# Side-chain replacements in a minibinder against a HigA2-like protein

The target was the HigA2-like helix-turn-helix domain-containing protein from Neorickettsia.

Target sequence: MLKDIVRDDKISEGGEYVDVDRFSISDPSQLSDVRSILVKRISQIIAYNNWSQKYAASLLKIDQPKVSQIKSFKTEGFSLERLLKFFILLGWKVDVRLTK

Starting binder sequence: QLILEIKPFKPKNKNGAYLEVVYDPEEGTMTLTMAYSKNAGGKKRLLRKFSRILRFMLRLFYRANGVNEEELEAYEYEDEDEDEDEDEDEDEEQ

Backbone model:
């Protein structure tokens, strides 16, 4: 019944980042919200690690204006797939499962 | 249903770039997994393959839910993704 966006994590309390993001998406209209959450997560990772925009840009393999867009929580120009690739570049494991 | 899970990657060996696709015809499930360590070679080629497979899975998900062709474009406009040209960094170290 409830095909909610399930998120069961938070930024580390002791300064160490320990988060797992999990999303159960049953309706394509939820993907826009998921992209927004992912942009905010990447912005939070950058802030948590105290990375400069220049350093973050090098990690994500984008230019600094794109990093500024992330920090402004802009989702335009960031497809779901691009955002997932950002997590992979940051050293995260990404699992995508499609079920009937 | 589309299920996304994103978590810290704990590489156990020097092979850092990792792409796996598993299809279970009995369950009707397809799973795409990718992880990358900081020193991995070949990551750009694997990221490109990840993108292609992900786009395929998203199109299946969209169509199963009655989404029209124009709405699919929202997931394909990352053509402004400039690092796709540099997908030549394969596992050549071997």
């Amino acid at each position: 019944m409830l095909k909610d966006i399930v998120r069961d994590d938070k930024i580390s309390e002791g300064g160490e980042y320990v988060d797992v993001d999990r999303f159960s998406i049953s309706d394509p209209s939820q993907l826009s919200d998921v992209r927004s959450i992912l942009v905010k997560r990447i912005s939070q990772i950058i802030a948590y690690n105290n990375w400069s925009q220049k350093y973050a840009a090098s990690l994500l393999k984008i230019d600094q204006p794109k990093v500024s867009q992330i920090k402004s929580f802009k989702t335009e120009g960031f497809s779901l797939e691009r955002l997932l690739k950002f997590f992979i570049l940051l050293g995260w494991k990404v699992d995508v499962r499609l079920t009937k | 249903q589309l299920i996304l899970e994103i978590k810290p990657f704990k590489p156990k060996n020097k092979n850092g770039a990792y792409l796996e696709v598993v299809y279970d015809p009995e369950e009707g499930t397809m799973t795409l997994t990718m992880a990358y360590s900081k020193n991995a070679g070949g990551k750009k080629r694997l990221l490109r393959k990840f993108s292609r497979i992900l786009r395929f899975m998203l199109r299946l998900f969209y169509r199963a839910n009655g989404v029209n062709e124009e709405e699919l474009e929202a997931y394909e406009y990352e053509d402004e993704d400039e690092d796709e040209d540099e997908d030549e960094d394969e596992d050549e170290e071997q």

Every structure and outcome below reflects a computed view of the interface, and none was measured in a laboratory.

## Step 1. I3L/N65Y

Carrying I3L/N65Y, the binder was predicted to attach about as firmly as the starting design, which remained the reference. In the first strand, L3 kept isoleucine's backbone hydrogen bond and packing with target R97 and also reached S24. In the first helix, Y65 still lay against target P28 and added a hydrogen bond to D27. The extra contacts brought no evident advantage.

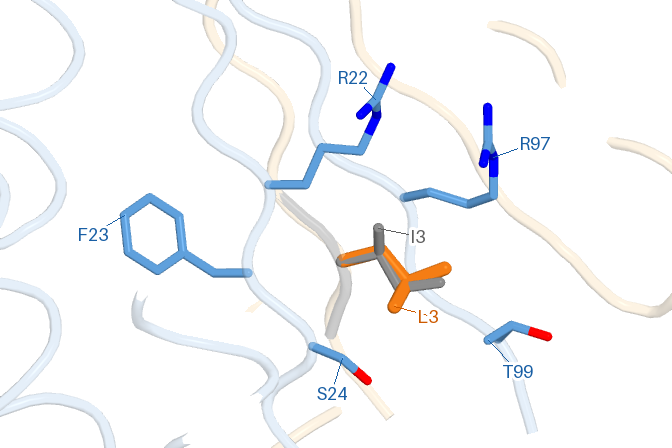
I3L beside target S24 and R97, with the old side chain in gray, the new one in orange and target residues in blue. Throughout, dashed lines are the polar contacts of just the one model drawn; the description keeps to bonds found in a majority of the models.

## Step 2. Q1M/E78D

In the Q1M/E78D variant, the modelled association was stronger, and this design became the reference. M1 preserved the first strand's backbone hydrogen bond to target T99. Loop residue E78 had only grazed target S79, whereas D78 hydrogen-bonded to its backbone and side chain and packed against target R82. The shorter acid may have placed its carboxylate better, although neither replacement was tested alone.

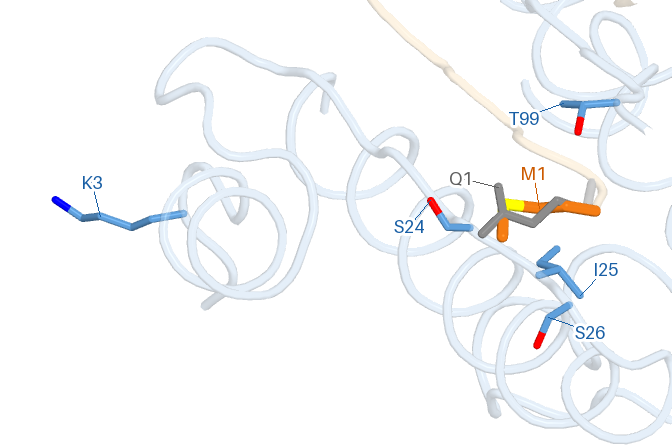
Q1M with target S24, I25 and T99.

## Step 3. L2T/M34G/L47K/L58R

For L2T/M34G/L47K/L58R, expected binding was far weaker than the reference's, and the variant was dropped. In the strands, L2 had packed against target I25 and M34 against target I88. In the first helix, L47 had covered target K85, I88 and L89, while L58 skimmed target L80. No reliable pose emerged, so the new contacts were unknown. Removing so much nonpolar surface at once was a plausible cause.

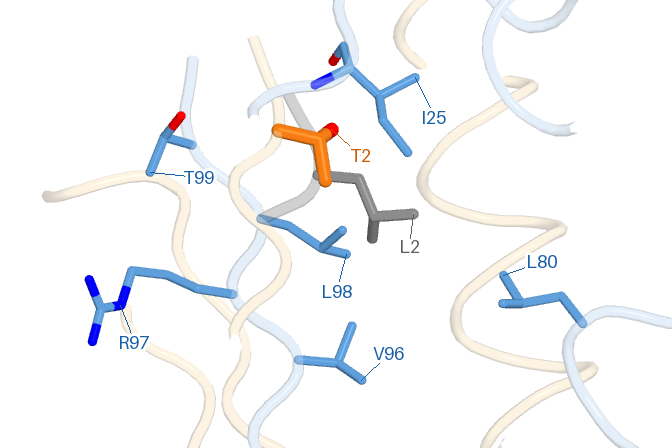
L2T with target I25, L80 and L98.

## Step 4. F61Y/D81N

Predicted affinity for F61Y/D81N stayed about the same, leaving the reference unchanged. Helix residue F61 had lain across target I25 through P28 and L98. Tyrosine retained P28 and L98 but exchanged the remaining packing for hydrogen bonds to the target backbone at I25 and D27. In the acidic tail, D81N removed both a salt bridge to target K66 and a close approach to the like-charged target D63. Binder D78 and D79 gained bridges to target R82, so gains and losses may have cancelled.

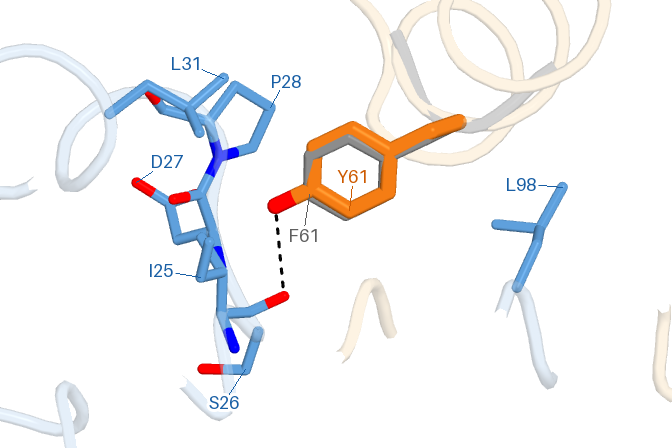
F61Y with target I25, D27, P28 and L98.

## Step 5. M30F/F50R

Carrying M30F/F50R, the binder was predicted to attach less firmly, and neither replacement was kept. Position 30, in the third strand, held its backbone hydrogen bond to target L98. Helix residue F50 had rested on target L84, K85 and I88, but arginine reached only I88, and binder L47 and M57 also lost packing. A positive charge probably suited this largely nonpolar patch poorly, particularly beside a lysine.

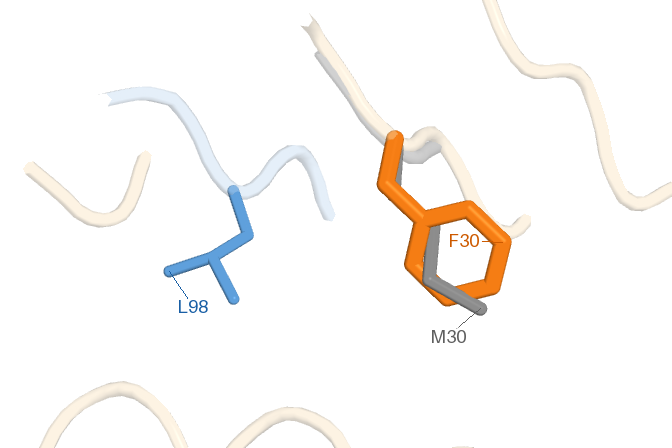
M30F with target L98.

## Step 6. L4Y/E5D

In the L4Y/E5D variant, the computed interaction was weaker, so the reference stood. Both first-strand positions kept their backbone hydrogen bonds. Y4 retained leucine's contacts with target F23, I25, L80 and V96 and added L84, while binder L2 shifted from target I25 to L98. D5, like glutamate, formed a salt bridge with target R22 and sat near target D95. The contacts offered no clear explanation, though a bulky, hydroxyl-bearing ring may have fitted the nonpolar site badly.

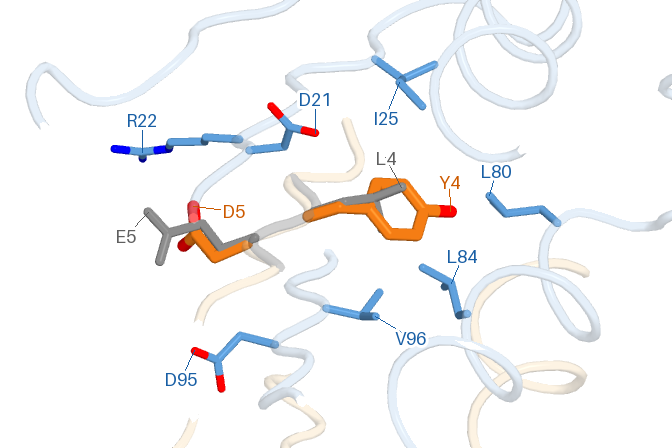
L4Y/E5D with target R22, I25, L80, L84 and D95.

## Step 7. Y36A/K38I

For Y36A/K38I, expected binding was stronger than the reference's, and both replacements were carried forward. In the third strand, Y36 had packed against target I88 and L89, whereas alanine only brushed the surface. Loop residue K38 had lacked a steady partner, but isoleucine settled against target W51 and L90. This new hydrophobic contact may have driven the gain, although removing the tyrosine could also have helped.

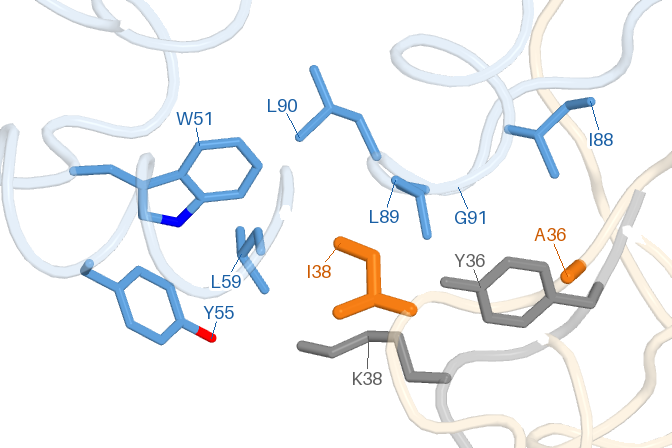
Y36A/K38I with target W51, I88, L89 and L90.

## Step 8. G28D/L54K/Y75P/Y77E

Predicted affinity for G28D/L54K/Y75P/Y77E went down, and the set was discarded. Strand position 28 stayed peripheral. In the first helix, L54K gained a salt bridge to target E81 but lost V96. Y75P, in the second helix, gave up target P28, and Y77E in the following loop gave up target G77. Binder D78 also loosened its hold on target S79. The new ion pair apparently could not repay the lost packing, and proline may have disturbed its helix.

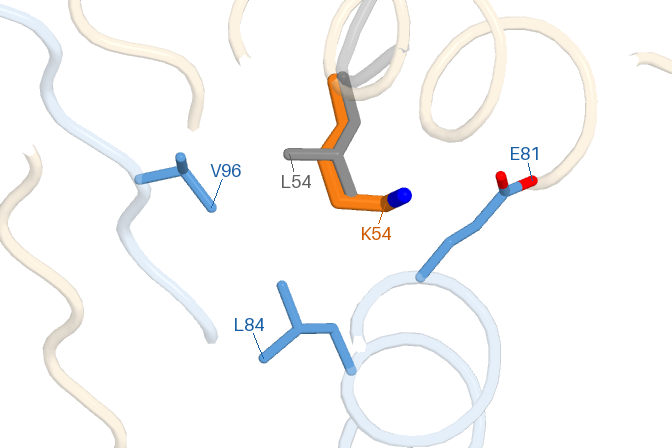
L54K with target E81, L84 and V96.

## Step 9. I3T/I6D

Carrying I3T/I6D in its first strand, the binder was predicted to hold less firmly, and the reference was retained. T3 traded packing on target R97 for a hydrogen bond to S24. D6 stayed against target F87 and W92, as isoleucine had, and added a hydrogen bond to the backbone of target D21. However, it placed a carboxylate beside aromatic rings and near the negative charge of D21, a likely penalty.

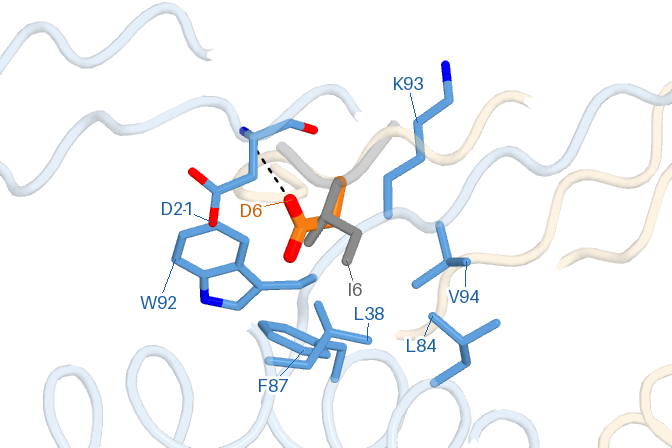
I6D with target D21, F87 and W92.

## Step 10. L47M/F61P/Y77F/E84L

In the L47M/F61P/Y77F/E84L variant, the modelled association was weaker, and nothing was carried forward. M47 preserved leucine's contacts with target K85, I88 and L89. F61P lost the target stretch from I25 to P28, keeping only L98, and binder N65 and Y75 also left P28. In the tail, F77 lost target G77, while position 84 remained unengaged. Exchanging a broad ring for a helix-breaking proline seemed the likeliest cause.

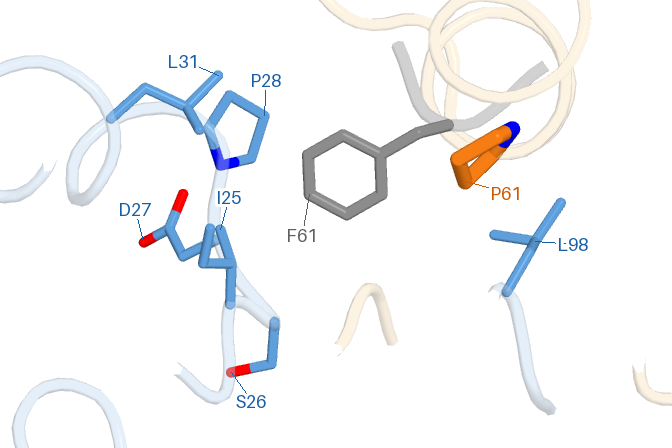
F61P with target I25, D27, P28 and L98.

## Step 11. F9Y/I38R/D79L/D81W

For F9Y/I38R/D79L/D81W, expected binding was on par with that of the reference, which stayed in place. All were loop positions. Y9 kept phenylalanine's packing on target W92 and K93, and R38 kept target W51 and L90 while adding L59, perhaps through its aliphatic stem. D79L and D81W removed salt bridges to target K66 and R82. Binder D78 and E82 formed new ones with target R35 and R82, suggesting that the tail's acids could substitute for one another.

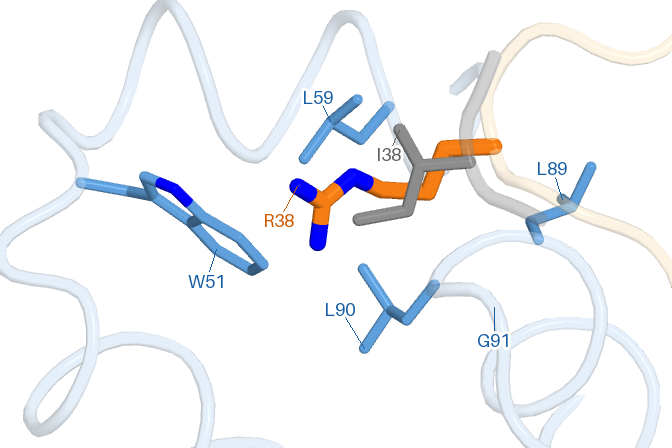
I38R with target W51, L59 and L90.

## Step 12. I3T/I6F/D83A/E88N

Predicted affinity for I3T/I6F/D83A/E88N went up, making it the new reference. In the first strand, I6 had packed against target F87 and W92. Phenylalanine kept both and extended to target D21, F23, L38, L84 and V94. T3 preserved the contacts with target R97, and tail positions 83 and 88 made little or no contact before or after. Fuller occupation of a hydrophobic pocket by F6 was the most plausible explanation, though that replacement was not isolated.

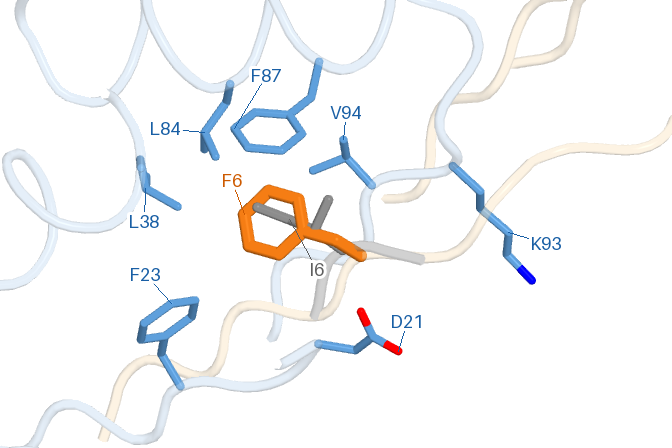
I6F with target F23, L38, L84, F87 and V94.

## Step 13. A36Y/I53L

Carrying A36Y/I53L, the binder was predicted to attach less firmly, and the pair was set aside. The restored tyrosine regained target I88 and L89, which alanine had scarcely engaged, while helix position 53 had no steady partner in either form. Binder L47 lost packing on target K85, as did binder D79 on target K66. The ring may have crowded its neighbours, but an effect of L53 within the binder could not be excluded.

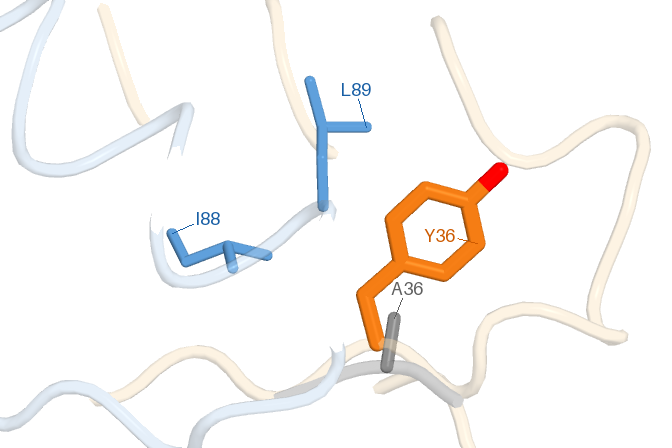
A36Y with target I88 and L89.

## Step 14. M1Q/I38K

In the M1Q/I38K variant, the computed interaction was weaker, so M1 and I38 were retained. Both replacements restored starting residues. Q1 kept the backbone bond to target T99 and added a hydrogen bond to S24, while K38 kept target W51 and L90 and added L59. These contacts did not explain the decline. Charge at position 38 was at best a partial answer, since arginine had been tolerated there in step 11.

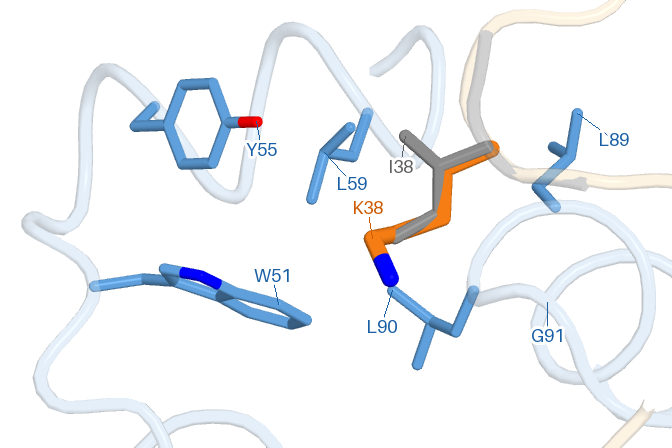
I38K with target W51, L59 and L90.

## Step 15. M30Q/F50W

For M30Q/F50W, expected binding roughly matched the reference's, and the reference did not change. Q30 made the same backbone hydrogen bond to target L98 as methionine, and W50 covered target L84, K85 and I88 as phenylalanine had. Set beside the arginine of step 5, this suggested that the patch accepted a larger ring more readily than a charge.

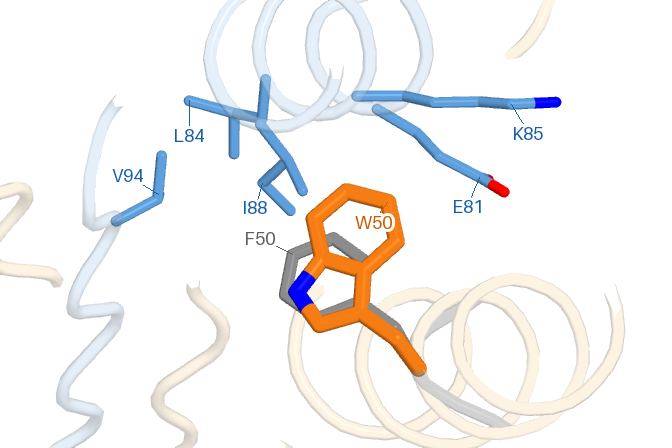
F50W with target L84, K85 and I88.

## Step 16. L2K/E5M/P8Q/F50L

Predicted affinity for L2K/E5M/P8Q/F50L fell sharply, and the variant was not kept. In the first strand, L2 had packed against target I25, E5 had paired with the backbone of target D95, and P8 had rested on target W92. Helix residue F50 had covered target L84, K85 and I88. The variant could not be placed with confidence, so no single replacement could be blamed, though polar side chains at positions 2 and 8 and a smaller one at 50 may have undermined the packing together.

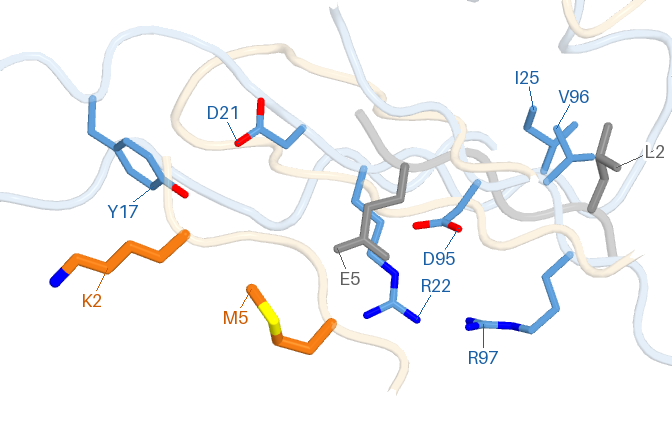
L2K/E5M, laid onto the earlier design's pose, with target R22, I25, D95 and R97.

## The resulting design

The best design was that of step 12, predicted to bind far better than the start and with a confidently modelled interface. It carried Q1M/I3T/I6F/Y36A/K38I/E78D/D83A/E88N.

Final binder sequence: MLTLEFKPFKPKNKNGAYLEVVYDPEEGTMTLTMAASINAGGKKRLLRKFSRILRFMLRLFYRANGVNEEELEAYEYDDEDEAEDEDNDEDEEQ

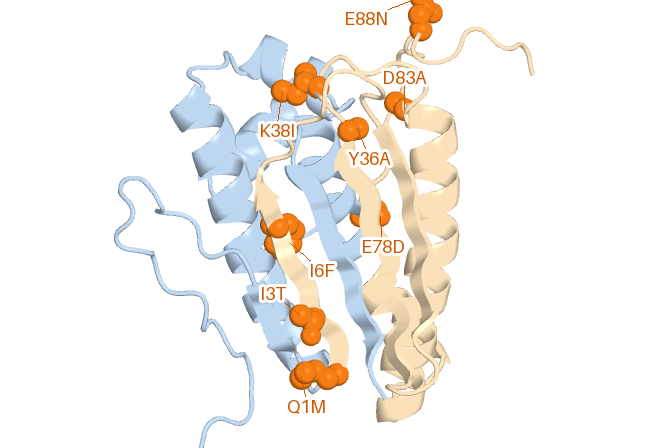
The whole final complex, with the target in pale blue, the binder in pale orange and side chains that differ from the start as orange spheres.

## What the predictions favored

The predictions favored a binder whose first and third strands paired with the target backbone along D21 to I25 and G91 to K100. Positions 3 and 30, which bonded through the backbone, tolerated different side chains.

Around this framework, the preferred side chains were nonpolar: leucines at 2 and 4 against target I25, phenylalanine at 6 in the pocket lined by target F23, F87 and W92, and isoleucine at 38 against target W51 and L90, accompanied by a small residue at 36. The first helix fared best with aliphatic residues at 47 and 54 and aromatic rings at 50 and 61, the rings facing target L84 and P28 respectively. Aspartate at 78 supplied hydrogen bonds to target S79, while the tail's salt bridges appeared interchangeable.

Because replacements always came in groups, the warnings were inferences too. The predictions argued against charges at binder positions 6, 50 and 54, tyrosine at 4 and proline in the helices. Both of the largest declines combined a polar residue at position 2 with changes to other nonpolar contacts. Added hydrogen bonds or salt bridges were no dependable substitute for well-fitted hydrophobic packing.